An aspartate on one helix of the target, a bacterial TetR family transcriptional regulator, sits beside two alanines, placing a negative charge next to a small nonpolar patch. The binder is a nanobody, numbered sequentially along its chain. All structures and binding effects here are computed, and none has been tested experimentally.

Target: MERKRRSATGEQSRRAILDAALDCFSRLGWAATTIEDIRKVSGASVGSVYHHFGAKEGIAVALYIDCLRLHQESLRGRLERKHDAEAFVRTIVTHHIAWSREHPEAARYLLRMRREEAVAAAEQEIQSATGDFIREGFSRMKAHAQAGELLPLPPAVYMPLMLGPAQELLRAWANGQVELKAGIEKVLADAAWRCLRPETAPSRKVP

Starting binder: DVQLVESGGGLVQPGGSLRLSCAASESIAGILALAWYRQGPGEQRELVAVIFKTGNINYADSVKGRFTISRDNAKNMVYLLMSNLRPEDTAVYYCNRAGEPPWGQGTQVTVSS

Predicted starting complex, target first:
């Protein structure tokens, strides 16, 4: 075999480092995790870590993007083009809870690291890597609003009203303060739809 | 804490095969990373193979193509199938989560030339 042909790719090494980082950050926390901790779990060399990520902060940003992409791909699989505004709103809300149950380490990572300076400093990189799905979601929300299928609101208000309560519940869950008990996603989805559904003219018969 | 107990080591000729087993005291389904490490005479402990909850696997270059790691979450077992064994594979093999103490007793693999 020629020495120049490698059976493992740089992508294999990169993925191993990211998987190991999620394990380490979940067990040890962001601040306490060292590159050596990640190396011991991934099998990566010091050189490989620095080549792919530069520093611990680079690993954190890459992992953040990876977790966001995992979430977005999962949500894309749940959303259907035929969904009306109600189904669209409810699916987004229930998905955020369901995904957090299915991927608790990734969900906690996203919630905790959103406020970290390393992630905040990389906002443009994160938006470049994950922004298309977000823009598609906003565009679809706007289309529903223009069709009269949502309460007319300033555009910046739709997402906070739809997802704000769920995100705050998930923050409390990530901090160990509450459990994601069965059925909570329906409560949140019902509330989101009540906030966003179009106003019905007063009626003597059916509201 | 999960306790992990290694077994299946032994004496084998070069080119031979062994299957190592690692029995966990609790469910391993939620463990993000499970791995085999080895330590040869006078050497530092090194990663051999890791299997993640995501299904991703990584091998040390020295064993790639010869060793296979797997996990059976239903039986709470981790396995290392070793084939085409070489004298340099002689070591005590340890099953561990995340490469952190405490380490088990390990299982000795000896490949005699």
């Amino acid at each position: 075999m020629e020495r120049k042909r490698r059976s493992a790719t740089g992508e294999q090494s990169r993925r191993a480092i990211l998987d190991a980082a999620l394990d380490c950050f979940s067990r040890l926390g962001w601040a306490a995790t060292t590159i050596e901790d990640i190396r011991k779990v991934s099998g990566a060399s010091v050189g490989s870590v620095y080549h792919h990520f530069g520093a611990k902060e680079g690993i954190a940003v890459a992992l953040y993007i990876d977790c966001l992409r995992l979430h977005q791909e999962s949500l894309r699989g749940r959303l259907e083009r035929k969904h009306d505004a109600e189904a669209f709103v409810r699916t987004i809300v229930t998905h955020h809870i369901a995904w957090s149950r299915e991927h608790p380490e990734a969900a906690r990572y996203l919630l905790r690291m959103r406020r970290e300076e390393a992630v905040a400093a990389a906002e443009q990189e994160i938006q470049s890597a994950t922004g298309d799905f977000i823009r598609e979601g906003f565009s679809r929300m706007k289309a529903h609003a223009q069709a009269g299928e949502l309460l007319p609101l300033p555009p910046a208000v739709y997402m906070p009203l739809m997802l704000g309560p769920a995100q705050e519940l998930l923050r409390a869950w990530a901090n160990g303060q509450v459990e994601l008990k069965a059925g909570i996603e329906k409560v949140l989805a019902d509330a989101a739809w009540r906030c966003l559904r179009p106003e019905t003219a007063p009626s003597r018969k059916v509201p | 804490d999960v306790q992990l107990v290694e077994s299946g080591g032994g004496l084998v000729q070069p080119g031979g095969s062994l299957r190592l087993s690692c029995a966990a005291s609790e469910s391993i389904a939620g463990i993000l990373a499970l791995a085999w490490y080895r330590q040869g005479p006078g050497e530092q402990r090194e990663l051999v193979a890791v299997i993640f909850k995501t299904g991703n696997i990584n091998y040390a270059d020295s064993v790639k193509g010869r060793f296979t790691i797997s996990r059976d979450n239903a039986k709470n077992m981790v396995y290392l199938l070793m084939s085409n064994l070489r004298p340099e594979d002689t070591a005590v093999y340890y099953c561990n989560r995340a490469g952190e103490p405490p380490w088990g007793q390990g299982t000795q693999v000896t490949v005699s030339s």

At the start, binder Thr54 and Asn56 hydrogen-bond to that aspartate, Asp19, while Phe52 lies against it and target Ala16, Ala20 and Val41. Each variant makes one replacement in the baseline, the best design so far.

## Position 98 in CDR3

Q: Does Ala98Pro impair binding to the target?

A: Yes, predicted binding is severely impaired. The alanine rests against target Val41, but with proline no reliable complex emerges. Proline restricts the backbone and lacks an amide hydrogen, and either may disturb this loop.

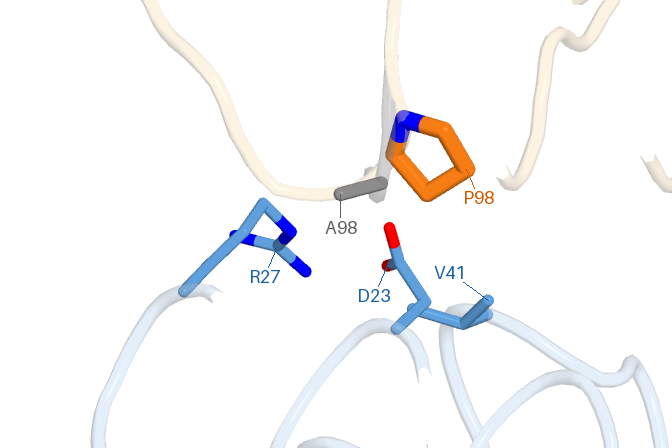
Ala98Pro near target Asp23, Arg27 and Val41, with the old side chain gray, the new one orange and target residues blue. Each close-up shows one of several predicted models, with close polar atoms joined by dashes; the description keeps to bonds found in a majority of the models.

## Position 99 in CDR3

Q: Does Gly99Asn improve recognition of the target?

A: Yes, predicted recognition improves greatly. Glycine makes no lasting contact, whereas asparagine lies against target Lys40, and the backbone of binder Ala98 gains a hydrogen bond to target Arg27. The replacement may settle the loop into a useful shape. Asn99 joins the baseline.

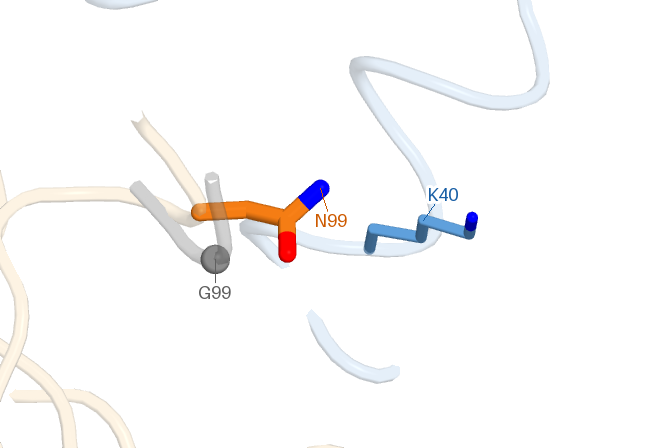
Gly99Asn beside target Lys40.

## Position 52 in CDR2

Q: What is the binding outcome of Phe52Leu?

A: Much weaker predicted binding. The phenylalanine covers target Ala16, Asp19 and Ala20, and the leucine variant finds no dependable pose. Leucine is also hydrophobic, but probably cannot match the ring's broad, flat face.

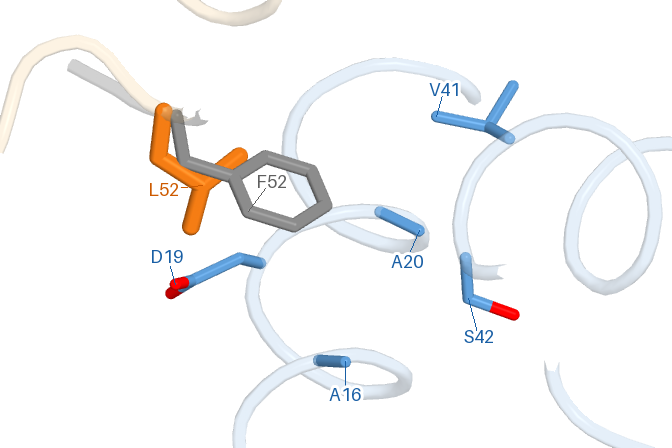
Phe52Leu laid onto the baseline pose, near target Ala16, Asp19 and Ala20.

## Position 57 in CDR2

Q: True or false: Ile57Tyr makes the nanobody a weaker binder.

A: False, it is predicted to be stronger. Tyrosine keeps the backbone hydrogen bond to target Gln12 and adds packing against that residue, which plausibly explains the gain. Binder Asn99 loses its contact with target Lys40, so that contact seems dispensable. Tyr57 is carried forward.

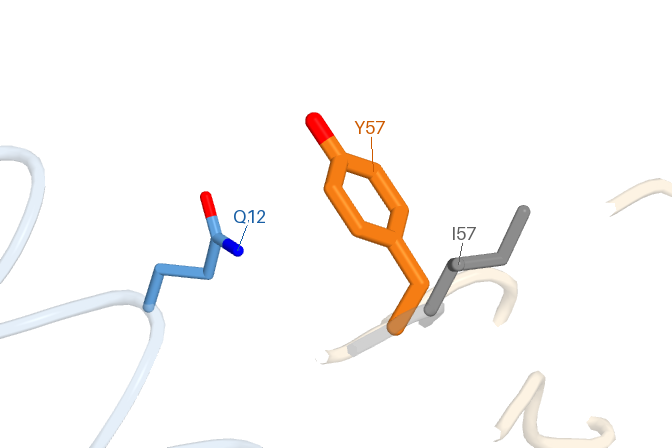
Ile57Tyr beside target Gln12.

## Position 50 in CDR2

Q: How does Val50Arg stack up against the baseline?

A: Far behind in predicted binding. Valine sits against target Ser42, and arginine leaves the complex without a convincing arrangement. A long, charged side chain probably lacks room here.

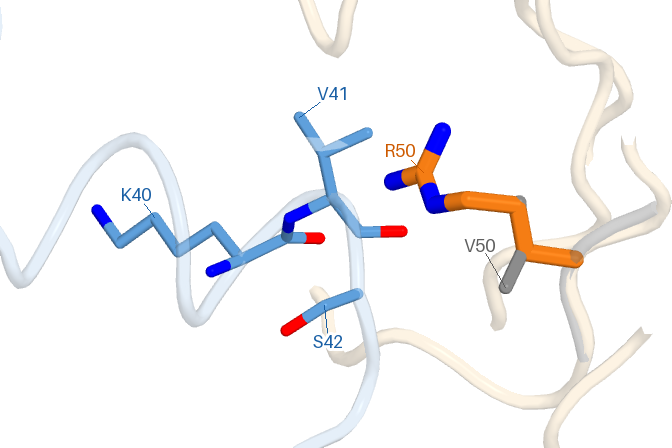
Val50Arg laid onto the baseline pose, near target Lys40, Val41 and Ser42.

## Position 56 in CDR2

Q: If I introduce Asn56Asp, does binding go down?

A: Yes, it is predicted to drop sharply. Asparagine contacts target Arg15 and hydrogen-bonds to Asp19, while the aspartate variant has no reliable pose. Aspartate keeps the shape but loses the hydrogen-bond donor and probably repels Asp19.

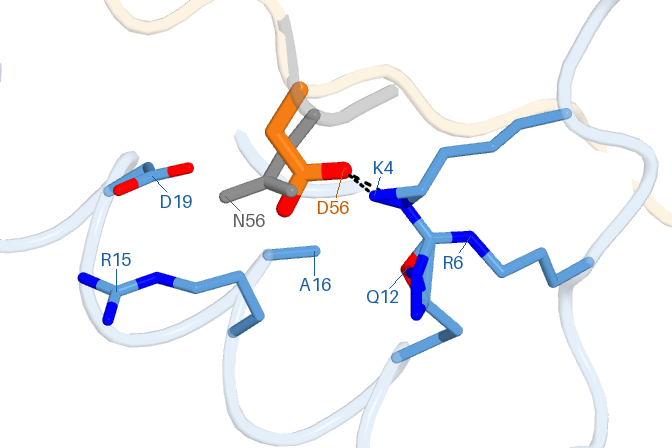
Asn56Asp near target Arg15 and Asp19.

## Position 33 in CDR1

Q: Does Ala33Val impair binding?

A: No, predicted binding is about the same. Alanine only grazes target Asp23 and Val41, and valine packs against both. Binder Lys53 and Asn58 gain hydrogen bonds to the backbone of target Glu102 and Gly43, respectively.

However, binder Tyr37 loses its hydrogen bond to target Lys40, Val50 leaves target Ser42, and Asn58 leaves target Ala16. Gains and losses appear to cancel, and the baseline keeps Ala33.

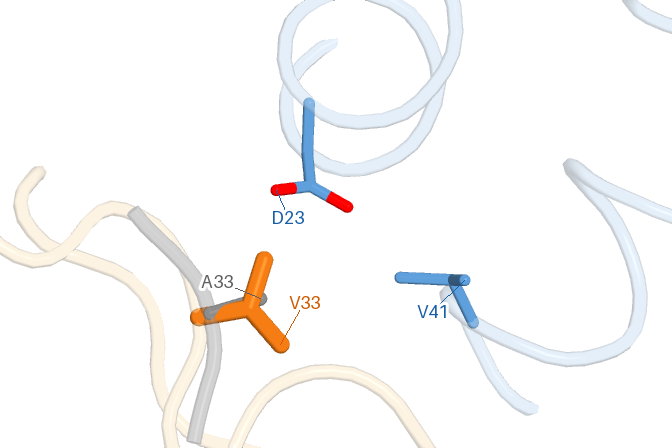
Ala33Val beside target Asp23 and Val41.

## Position 33 again

Q: Does Ala33Lys improve recognition of the target?

A: No, predicted recognition is far worse, and no trustworthy complex forms in the model. Lysine could in principle pair with target Asp23, but a space that accepts alanine or valine may be too tight or too buried for it.

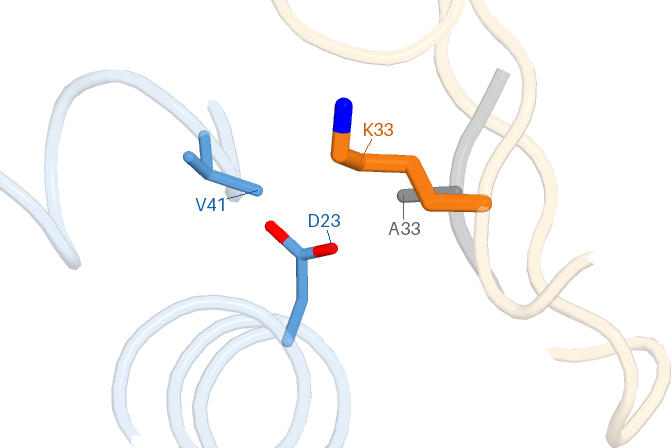
Ala33Lys near target Asp23 and Val41.

## Back to position 56

Q: What is the binding outcome of Asn56Arg?

A: Weaker predicted binding. Arginine turns the hydrogen bond to target Asp19 into a salt bridge, but brings its positive charge close to target Arg15. Binder Thr54 loses its hold on Asp19, and Val50 its contact with target Ser42.

Binder Ala33, Lys53 and Asn99 gain contacts with target Asp23, Glu105 and Lys40, respectively, without making up the difference. Between two opposite charges, a neutral amide seems to fit better than either charge.

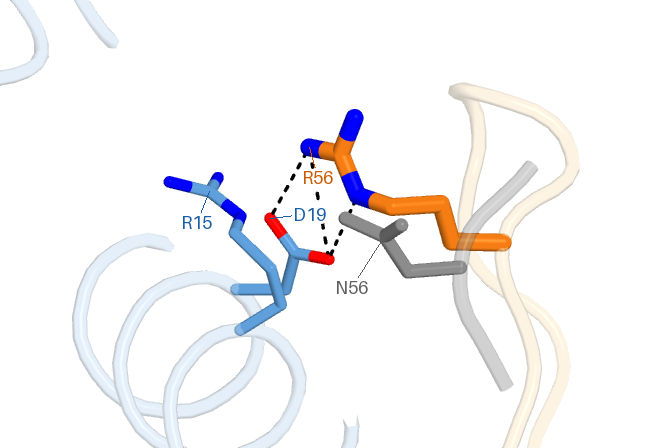
Asn56Arg beside target Arg15 and Asp19.

## Position 100 in CDR3

Q: True or false: Glu100Pro makes the nanobody a weaker binder.

A: True, it is predicted to be much weaker. Glutamate only brushes target Arg27, and proline has no persistent contact. Binder Asn99 now touches Arg27, but the hydrogen bonds from binder Ala98 to Arg27 and from Tyr37 to target Lys40 disappear, as does Val50's packing on target Ser42. Such scattered losses suggest a reshaped loop that shifts the interface.

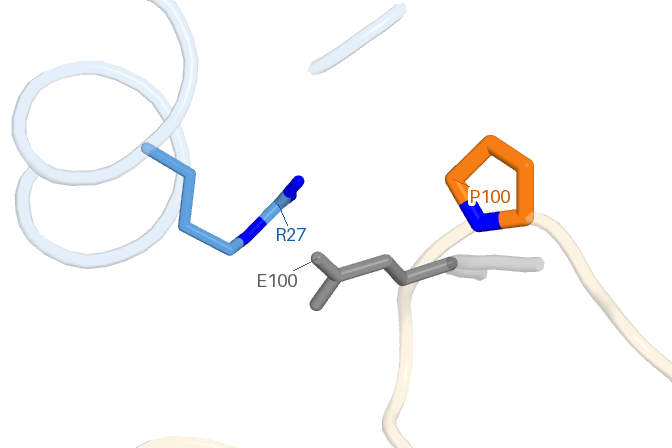
Glu100Pro near target Arg27.

## Back to position 52

Q: How does Phe52Ile stack up against the baseline?

A: Well behind, with a large predicted loss and no dependable pose. Like leucine, branched isoleucine seems a poor substitute for a flat ring over target Ala16, Asp19 and Ala20.

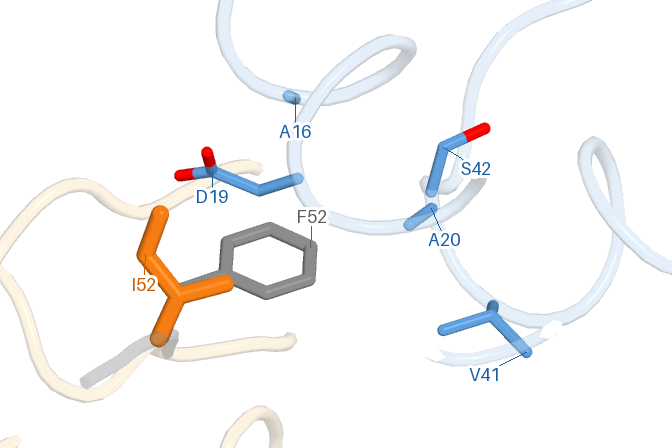
Phe52Ile laid onto the baseline pose, near target Ala16, Asp19 and Ala20.

## A hydroxyl at position 52

Q: If I introduce Phe52Tyr, does binding go down?

A: Yes, it is predicted to fall steeply, and the model cannot place the binder with confidence. The ring is retained, so aromatic character alone is insufficient. The added hydroxyl may crowd the target's alanine patch or be buried without a partner.

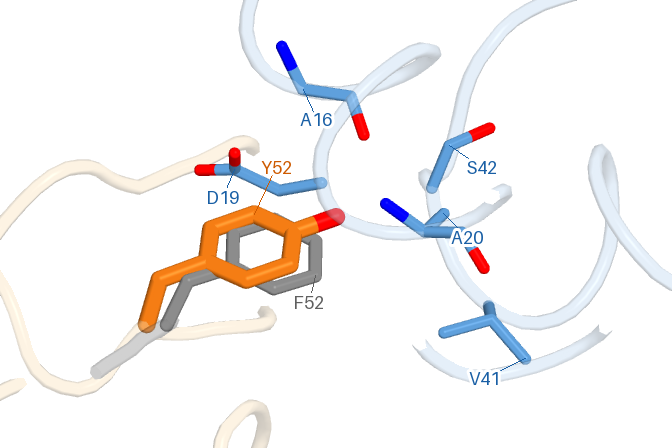
Phe52Tyr laid onto the baseline pose, near target Ala16, Ala20 and Val41.

## Position 58 in CDR2

Q: Does Asn58His impair binding?

A: Yes, predicted binding is heavily impaired. Asparagine packs on target Ala16 and hydrogen-bonds to the backbone of Ser42. Histidine touches both residues and target Gly43, and the hydrogen bond moves to the Gly43 backbone. Binder Asn99 also regains target Lys40. These contacts do not explain so large a loss.

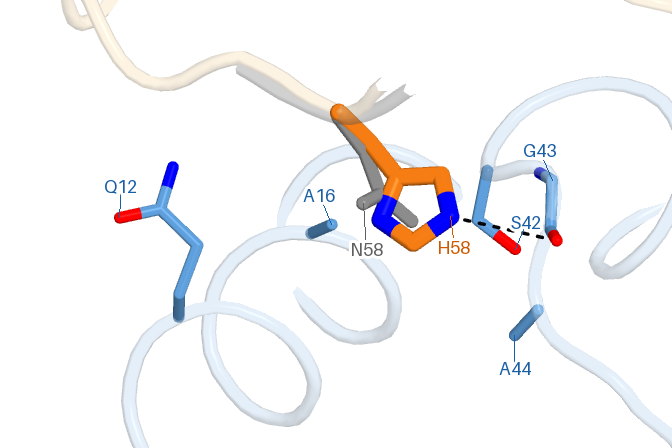
Asn58His near target Ala16, Ser42 and Gly43.

## A charge at position 52

Q: Does Phe52Arg improve recognition of the target?

A: No, predicted recognition worsens greatly, with no credible pose. Although target Asp19 offers an opposite charge, arginine probably suits the nonpolar Ala16 and Ala20 poorly.

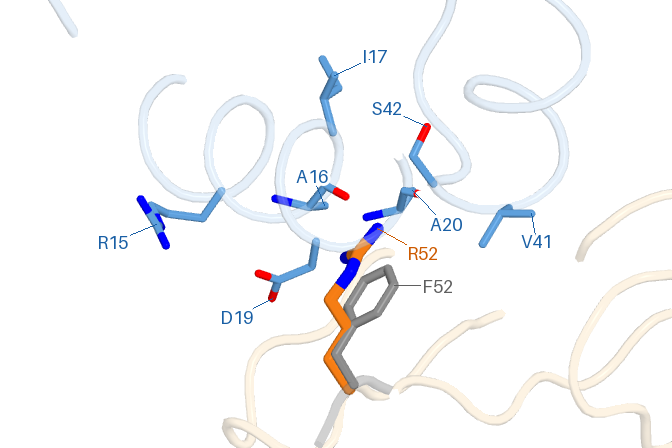
Phe52Arg laid onto the baseline pose, near target Ala16, Asp19 and Ala20.

## A methyl group at position 52

Q: What is the binding outcome of Phe52Ala?

A: Much weaker predicted binding, again without a reliable complex. Removing the ring presumably leaves a gap over target Ala16, Asp19 and Ala20.

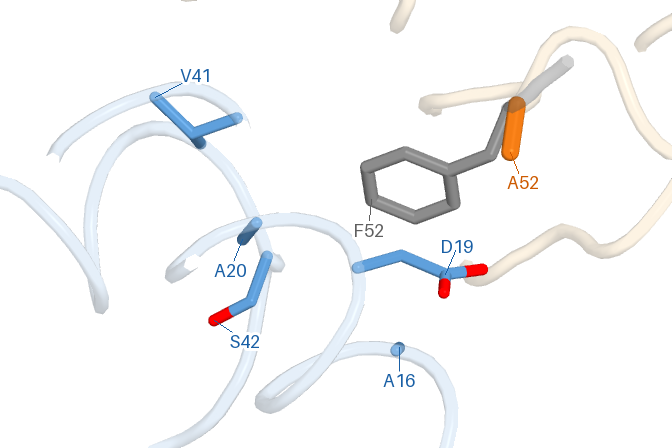
Phe52Ala laid onto the baseline pose, near target Ala16, Asp19 and Ala20.

## Back to position 98

Q: True or false: Ala98Gly makes the nanobody a weaker binder.

A: False, it is predicted to be stronger. Glycine gives up the contact with target Val41 but keeps the backbone hydrogen bond to Arg27, and binder Ala33 now packs on target Asp23. Given the proline result, backbone freedom may matter more here than side-chain packing. Gly98 joins the baseline.

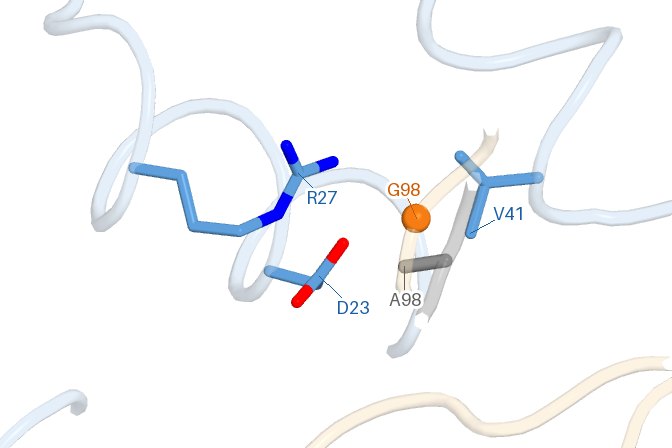
Ala98Gly near target Asp23, Arg27 and Val41.

## What the target wants

The best design combines Ile57Tyr + Ala98Gly + Gly99Asn. It has a confidently modelled interface and is predicted to bind far better than the starting nanobody.

Final binder: DVQLVESGGGLVQPGGSLRLSCAASESIAGILALAWYRQGPGEQRELVAVIFKTGNYNYADSVKGRFTISRDNAKNMVYLLMSNLRPEDTAVYYCNRGNEPPWGQGTQVTVSS

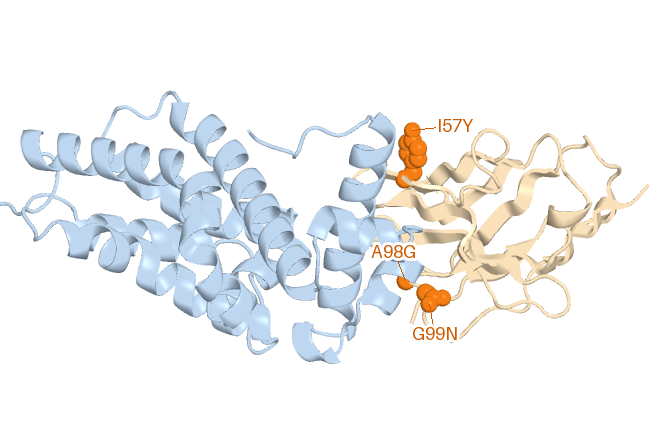
The final complex, with the target pale blue, the binder pale orange and the Ile57Tyr + Ala98Gly + Gly99Asn side chains as orange spheres.

In CDR2, the predictions favor phenylalanine at 52 over the target's alanine patch, ahead of all five alternatives tried. They favor neutral hydrogen-bonding partners for target Asp19, supplied by Thr54 and Asn56, along with compact Val50, Asn58 reaching the target's Ser42 backbone, and Tyr57 against target Gln12.

In CDR3, they favor flexible Gly98 bonding to target Arg27 through its backbone, Asn99 beside target Lys40, and Glu100, which forms a salt bridge with Arg27 in the final model. Position 33 in CDR1 accepts a small nonpolar side chain. Binder Leu32, against target Leu22, Asp23 and Glu105, and framework Tyr37, bonded to the target's Lys40 backbone, also contribute contacts but are never varied.

The predictions argue against proline at 98 or 100, histidine at 58, long positive side chains at 33, 50 or 52, and either charge at 56, even where an opposite charge on the target lies close by.